# Substitutions in a minibinder against DgcT

The target is DgcT, a putative diguanylate cyclase from a Clostridiaceae bacterium, and the sequence shown may represent just one domain. The site consists of β-strands with adjoining helices and loops. All structures and binding effects described here come from prediction, not measurement.

Target sequence: MADIDFFKVVNDTYGHLIGDKVIRDIAKLIQASIRKDQDWVGRYGGEEFLITLNNTDVKDAFIVCEKIRKIIENTTFEYEEAKVKVTASFGVYGIVSTKLDIEGFINAADKSLYAAKVTGRNKTVISENI

Starting binder, 89 residues: NLQELLLAALRTDDEAAEEAFARAAAGTPVHIIVSRIREAGEEDEDDFDFPGFYARPGAPPRQPLKFSDPRDAVRFLRRFLRRRRARRQ

Predicted complex (target, then binder):
């Protein structure tokens, strides 16, 4: 199995200076599409950017995704002798919790941490419904 | 900030980091978006079609995968992102 890291291909083709500029300019376009001080973007590694949209419902998250997708699609990244065109795809993951629920879970986790030191229990609950 | 807490939680297996993220994410809806960048004109069939759902060129929007416990979201994303990274090596 071999998925090729797109940014590695850019670096190999155009050199690290252009590769670094492409990454920076993509991040700038994403930053321009999200709110200051409550939304964030960062590179996780490889070819992934992680974007956190705070206080945002699913409808608005989709609007932001489409805004970012269109801006990236419509931008040609130009550097002296190189023109780079890219597209973006997204996975969108929602979290809806209350502070009361989290405090209850954390208190239960403290008790479960004590029990887990004795038993080694790890349990993950993931919603598989779409 | 919320992003720094998320990155710390994703990069470790530390339950304290997961708790810190969970406390920060509680109280309002939060969406985490994982984006993948590809060269324009490439086919997108083996693309970024991972669990949850995503917007891509020509595809209608889908409902995102939902989590009621932010720690579950961290654990899901940690496993998924680590799996994809291992495949690309």
């Amino acid at each position: 199995m071999a998925d090729i890291d797109f940014f590695k291909v850019v670096n190999d083709t155009y050199g690290h200076l252009i590769g670094d500029k492409v990454i920076r300019d993509i991040a700038k376009l994403i930053q321009a599409s999200i709110r200051k001080d409550q939304d964030w973007v960062g590179r996780y590694g490889g070819e992934e950017f992680l974007i956190t949209l705070n206080n945002t419902d699913v409808k608005d998250a989709f609007i932001v995704c489409e805004k970012i997708r269109k801006i990236i699609e419509n931008t040609t990244f130009e550097y002296e002798e190189a023109k780079v065109k890219v597209t973006a795809s997204f996975g969108v993951y929602g979290i809806v919790s209350t502070k009361l629920d989290i405090e209850g879970f954390i208190n239960a986790a403290d008790k479960s941490l004590y029990a887990a030191k004795v038993t080694g229990r790890n349990k993950t609950v993931i919603s598989e419904n779409i | 900030n919320l992003q720094e807490l998320l990155l710390a939680a994703l990069r470790t297996d530390d339950e304290a980091a997961e708790e810190a993220f969970a406390r920060a994410a509680a109280g309002t809806p939060v969406h985490i978006i994982v984006s993948r960048i590809r060269e324009a004109g490439e086919e997108d069939e083996d693309d970024f079609d991972f669990p949850g759902f995503y917007a891509r060129p020509g595809a209608p929007p889908r409902q995102p995968l939902k989590f009621s416990d932010p720690r579950d979201a961290v654990r899901f994303l940690r496993r998924f992102l680590r799996r994809r990274r291992a495949r690309r090596q």

The binder's first strand runs between two target segments, E47 to L53 and K85 to I95, pairing with both through its backbone. Each variant is made from, and compared with, the best design so far, called the template. Substituted positions always belong to the binder.

## 1. Position 29

Loop residue P29 rests against target N55 and T56 and shares backbone hydrogen bonds with both. P to R at position 29: no appreciable change in predicted binding. Arginine keeps those bonds and packs against target D57 and V96 instead, apparently an even exchange. The template stays.

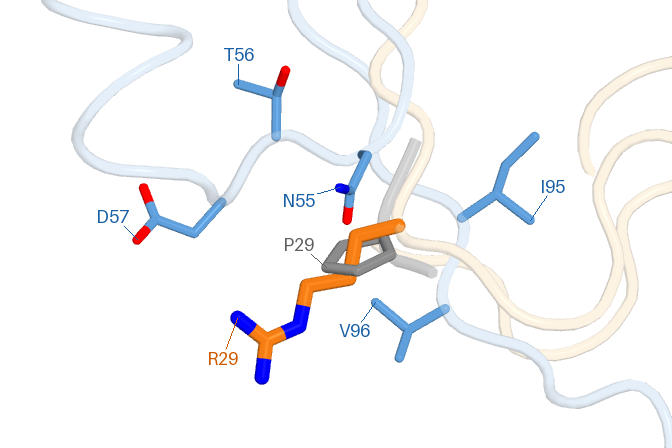
P to R at position 29 near target N55, T56, D57 and V96, with the old side chain gray, the new one orange and target residues blue. The close-ups each come from a single predicted structure, whose polar contacts are dashed; the text goes by what most predictions agree on, which may be fewer bonds.

## 2. Positions 33, 56 and 65

The substitutions are I to L at position 33, R to A at 56 and L to W at 65. Strand residue I33 sits among target I51, L53, C65, F90 and V92, loop residue R56 grazes target R69 and S89, and L65, in the second strand, meets target Y93.

Should the binder carry all three, its predicted affinity will fall sharply. No reliable complex emerges. Reshaping two strand side chains may spoil the fit, but neither is tested alone.

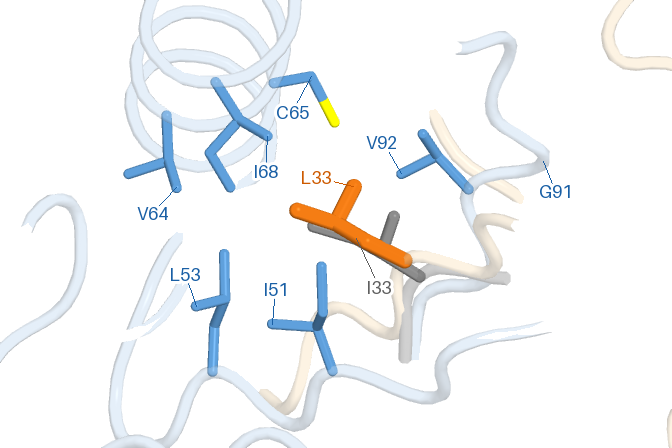
I to L at position 33, overlaid on the template's pose, near target I51, L53 and C65.

## 3. Position 31

H to V at position 31 replaces a first-strand histidine that touches target D57, V58, A61 and G94 and hydrogen-bonds to the backbone of target T56.

Following this substitution, predicted binding is enhanced, and the variant becomes the template. Valine gives up the T56 bond and G94 contact but keeps the other packing and the backbone pairing with target L53. A β-branched, nonpolar residue probably suits both the strand and its hydrophobic neighbors.

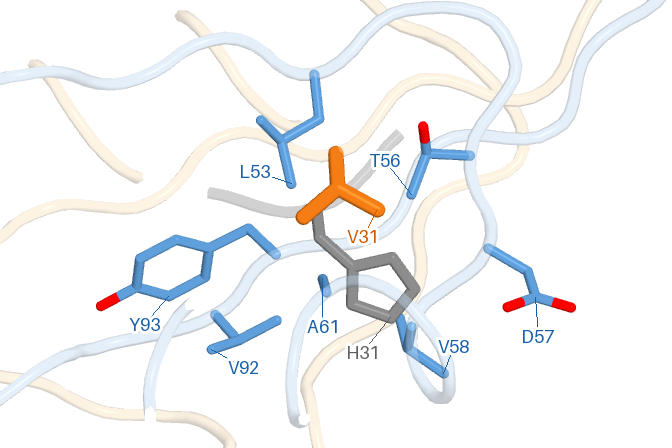
H to V at position 31 beside target D57, V58 and A61.

## 4. Positions 53, 56 and 71

This variant combines F to N at position 53, R to V at 56 and R to Q at 71. Loop residue F53 lies against target F62 and V92, R56 has no lasting partner, and helix residue R71 brushes target I106.

There is reason to expect much weaker binding, and no dependable pose is found. Losing the aromatic ring from a nonpolar patch is a plausible, unisolated cause.

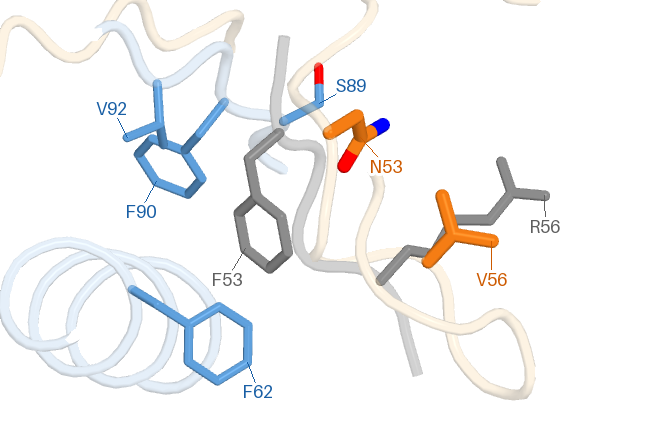
F to N at position 53 and R to V at 56, overlaid on the template's pose, near target F62, F90 and V92.

## 5. Positions 39, 50 and 54

Here E goes to D at position 39, F to M at 50 and Y to F at 54. E39, ending the first strand, touches target F7 and hydrogen-bonds to the backbone of target K8, V9 and V10. Loop residues F50 and Y54 skim the target around S89 and F90.

Together: a worse binder in prediction. The shorter D39 touches only target V9, while M50 meets target Y93 and F54 gains target F62, F90 and V92. The added contacts bring no net benefit, and the responsible substitution is unknown.

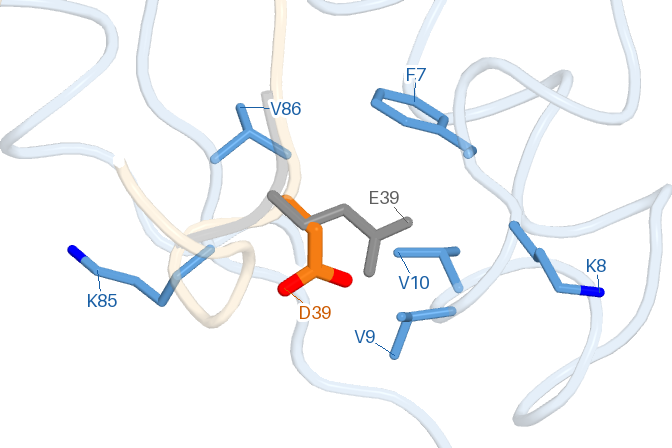
E to D at position 39 beside target F7, K8, V9 and V10.

## 6. Positions 3, 62 and 77

The substitutions are Q to I at position 3, R to D at 62 and L to E at 77. Q3, in the first helix, lies on target W40 and hydrogen-bonds to target T52 and the L50 backbone. Loop residue R62 has no regular partner, and L77, in the third helix, touches target Y93.

With these, modelled affinity falls steeply, leaving no credible complex. Isoleucine cannot make glutamine's side-chain hydrogen bonds, and E77 brings charge to a nonpolar contact. Either could matter.

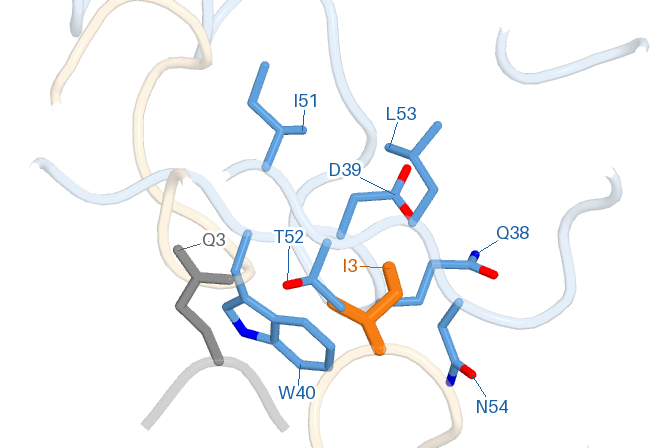
Q to I at position 3, overlaid on the template's pose, near target W40 and T52.

## 7. Position 32

I to W at position 32 alters a first-strand residue that pairs with the backbone of target Y93 and touches target I95.

Following this substitution alone, predicted binding is greatly reduced, with no trustworthy pose. The indole ring is probably too large for a strand enclosed on both sides.

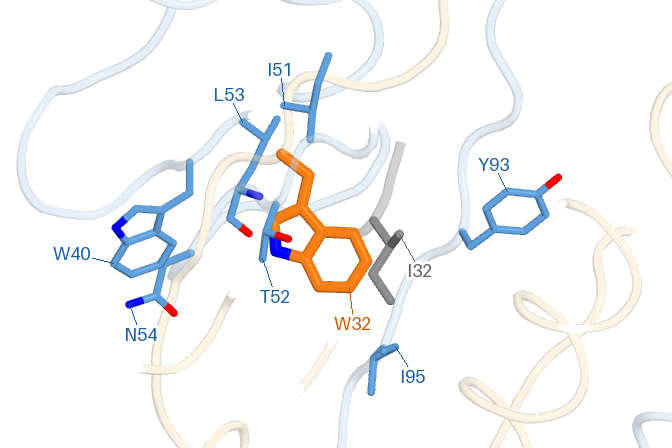
I to W at position 32, overlaid on the template's pose, near target T52, Y93 and I95.

## 8. Position 29

P to I at position 29 replaces the proline resting on target N55 and T56.

Binding is expected to be weaker. Isoleucine retains both backbone bonds and packs on target T56 and D57, while binder R11 loses a bond to the target R43 backbone. Since arginine is tolerated, β-branching may be more troublesome here than the loss of proline.

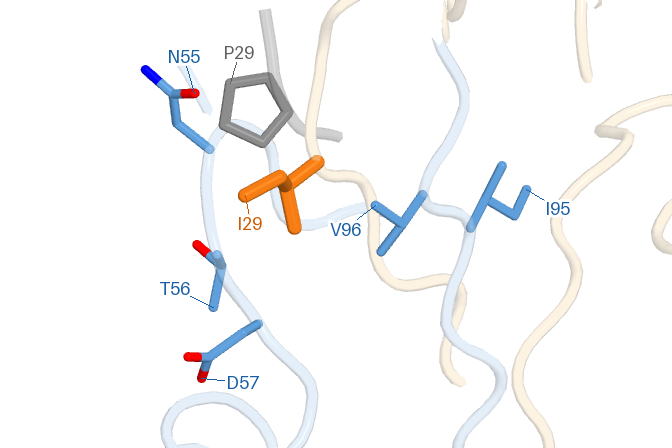
P to I at position 29 beside target N55, T56 and D57.

## 9. Position 25

A25, in the second helix, only grazes target S97. A to N at position 25: a worse predicted binder.

Asparagine gains a hydrogen bond to S97, but binder A26 leaves target K99 and binder P29 loses its backbone bond to target T56. Asparagine suits helices less well than alanine and may shift the following loop.

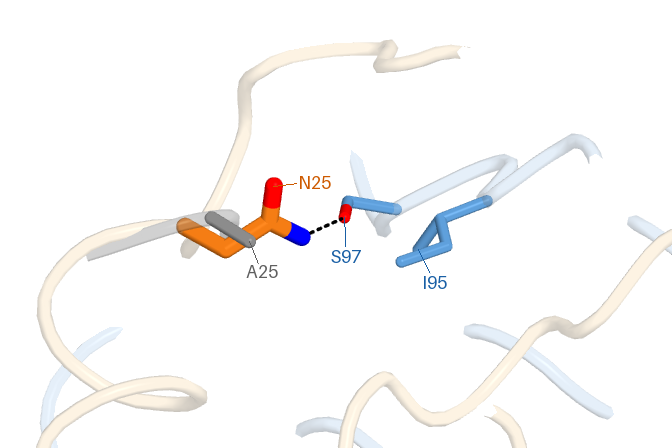
A to N at position 25 near target I95 and S97, with the old binder overlaid on the new pose.

## 10. Positions 36, 51 and 62

This variant has R to S at position 36, P to W at 51 and R to Y at 62. Strand residue R36 forms a salt bridge with target E47, the loop backbone at P51 bonds to target Y93, and R62 has no consistent contact.

Should the binder carry these, its computed affinity will drop markedly. No convincing complex forms. The missing positive charge or a distorted loop could be responsible.

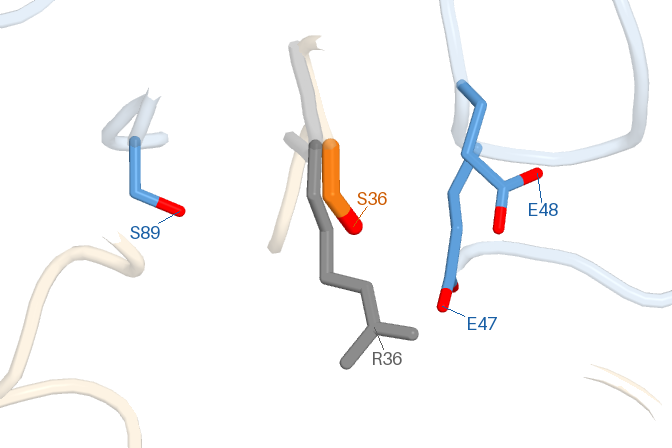
R to S at position 36, overlaid on the template's pose, near target E47, E48 and S89.

## 11. Position 39

E to P at position 39 removes the glutamate that touches target F7 and bonds to the backbone of target K8 through V10.

Predicted binding is essentially unaltered, and the template stays. Proline keeps only the F7 contact. The glutamate's hydrogen bonds thus seem dispensable, making their loss an unlikely sole explanation for variant 5.

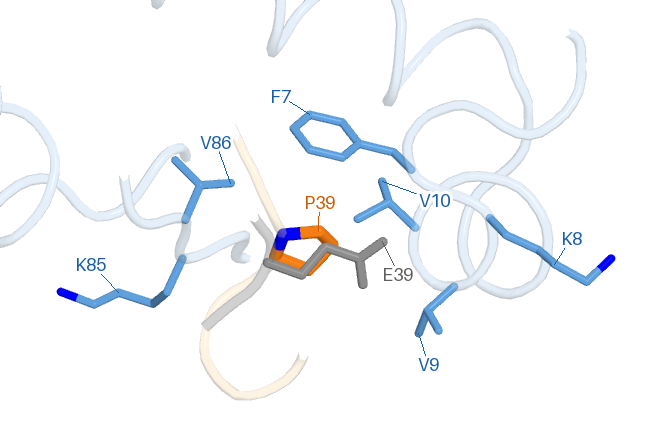
E to P at position 39 beside target F7, K8, V9 and V10.

## 12. Positions 26, 53 and 76

The substitutions are A to L at position 26, F to Y at 53 and F to M at 76. Loop residue A26 touches target K99, F53 meets target F62 and V92, and F76, in the third helix, lies against target Y93.

There is reason to expect weaker binding from this set. L26 moves to target I102, Y53 keeps its partners and adds a backbone bond to V92, and M76 stays on Y93. These contacts do not explain the decline.

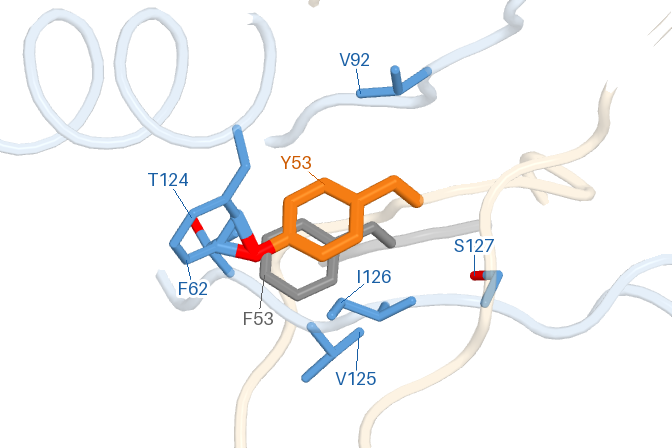
F to Y at position 53 beside target F62 and V92.

## 13. Position 37

Strand residue I37 nestles among target F7, I26, F49, V86 and A88. I to V at position 37: little change in modelled binding, so the template stays.

Valine loses V86 but keeps the others and adds packing on target E47. This cluster apparently tolerates a slightly smaller branched side chain.

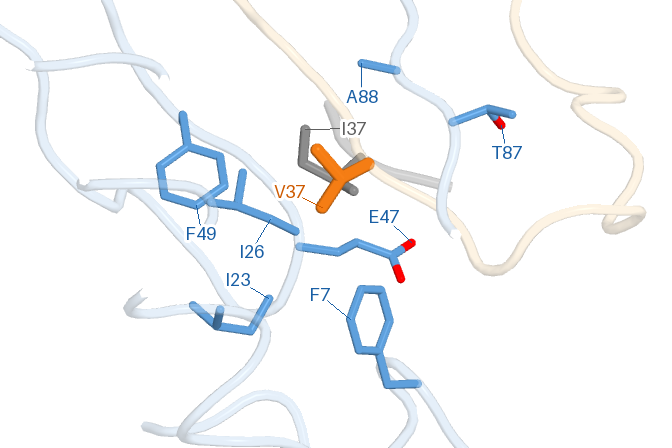
I to V at position 37 among target F7, I26, F49 and A88.

## 14. Positions 35, 38 and 71

Here S goes to I at position 35, R to Q at 38 and R to F at 71. In the first strand, S35 touches target F90 and R38 pairs with the target T87 backbone. R71 grazes target I106.

With all three, predicted affinity holds about steady, and the template stays. I35 reaches target I30, I51 and I68, Q38 hydrogen-bonds to target T87 and S89, and F71 meets target F105 and I106. Losses elsewhere, including binder L7 and L10 leaving target L50, may offset these gains.

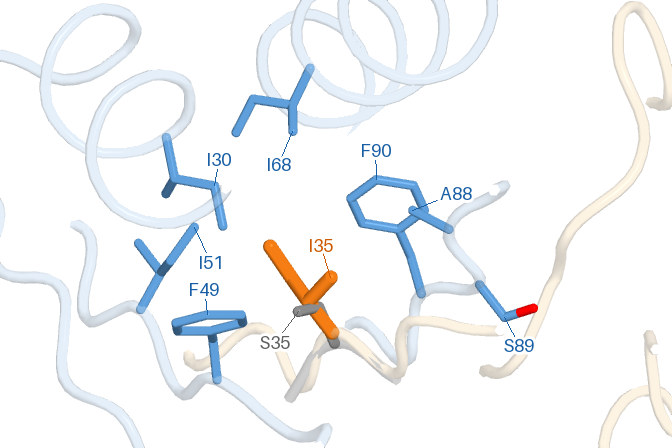
S to I at position 35 among target I30, I51, I68 and F90.

## 15. Position 67

F to A at position 67 trims a second-strand residue that touches target Y93 and pairs with the backbone of target G94 and V96.

Computed binding is much the same, and the template is kept. Alanine preserves all these contacts, suggesting that the backbone matters more here than the ring.

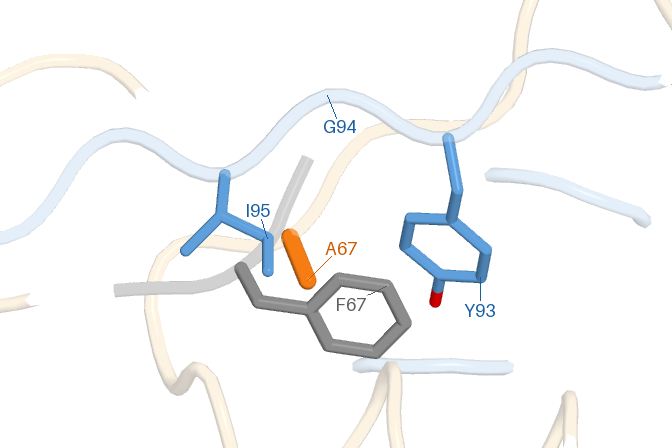
F to A at position 67 beside target Y93, G94 and I95.

## 16. Positions 34, 39 and 70

This variant combines V to I at position 34, E to D at 39 and P to Y at 70. Strand residue V34 touches target L50 and Y93, E39 meets target F7 through V10, and P70, in the third helix, rests on target I95 and S97.

Binding is expected to be far weaker, with no reliable pose. Added bulk at 34 or 70 may crowd the interface, though neither is isolated.

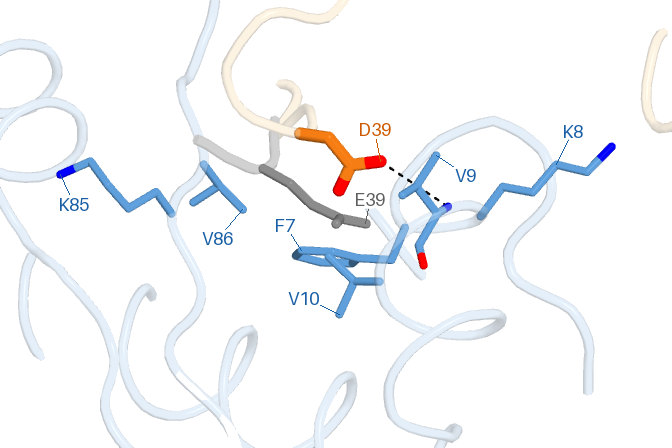
E to D at position 39, overlaid on the template's pose, near target F7, V9 and V10.

## 17. Positions 3, 29 and 31

The substitutions are Q to M at position 3, P to V at 29 and V to E at 31. Q3 bonds to target L50 and T52, P29 rests on target N55 and T56, and V31 touches target D57, V58 and A61.

Together: a much worse predicted binder, without a credible complex. Each is suspect, since M3 lacks glutamine's amide, V29 is β-branched, and E31 would bring negative charge near D57.

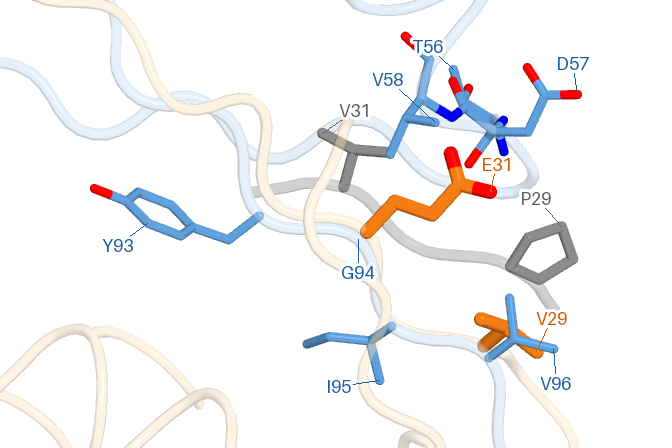
V to E at position 31 and P to V at 29, overlaid on the template's pose, near target T56, D57 and V58.

## 18. Positions 53, 76 and 77

Here F goes to Y at position 53, F to E at 76 and L to I at 77. F53 lies against target F62 and V92, while F76 and L77 both touch target Y93.

Should the binder carry these, its predicted affinity will rise, and this variant becomes the template. Y53 keeps F62, I77 keeps Y93, and E76 has little contact. Binder P51 gains packing on Y93 and a backbone bond to V92, so the loop may settle more closely. No single substitution can be credited, and Y53 also appears in the poorer variant 12.

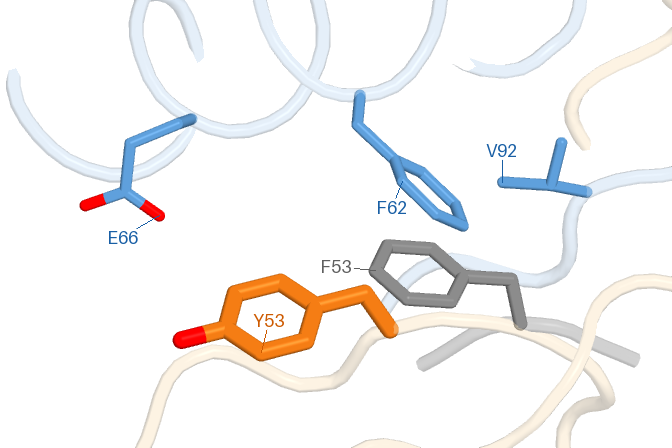
F to Y at position 53 near target F62, E66 and V92.

## What the target favors

Variant 18 is the best design overall. It carries H to V at position 31, F to Y at 53, F to E at 76 and L to I at 77. Its interface is modelled with confidence, and its predicted binding is far better than the starting binder's.

Final sequence: NLQELLLAALRTDDEAAEEAFARAAAGTPVVIIVSRIREAGEEDEDDFDFPGYYARPGAPPRQPLKFSDPRDAVREIRRFLRRRRARRQ

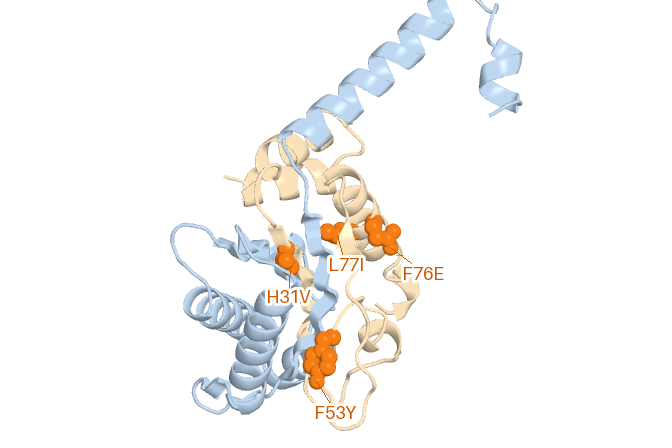
The final complex, with the target pale blue, the binder pale orange and side chains that differ from the start as orange spheres.

The predictions favor a binder whose strand at positions 30 to 39 pairs with the target on both sides, supported by backbone pairing at 65 and 67. Compact, branched nonpolar side chains suit binder positions 31 to 34 and 37, with valine preferred to histidine at 31 and tryptophan to be avoided at 32. Proline or arginine fits at 29, where isoleucine is disfavored, and alanine fits better than asparagine at 25. Positions 39 and 67 tolerate losing much of their side chain.

Less certainly, because the evidence comes from combined substitutions, the predictions favor glutamine at 3 near target T52, arginine at 36 near target E47 and E48, an aromatic ring at 53 against target F62, and an aliphatic residue at 77 against target Y93. Acidic residues at 31 or 77 appear only in much poorer variants. Extra contacts alone do not secure better predicted binding, especially when neighboring ones are lost.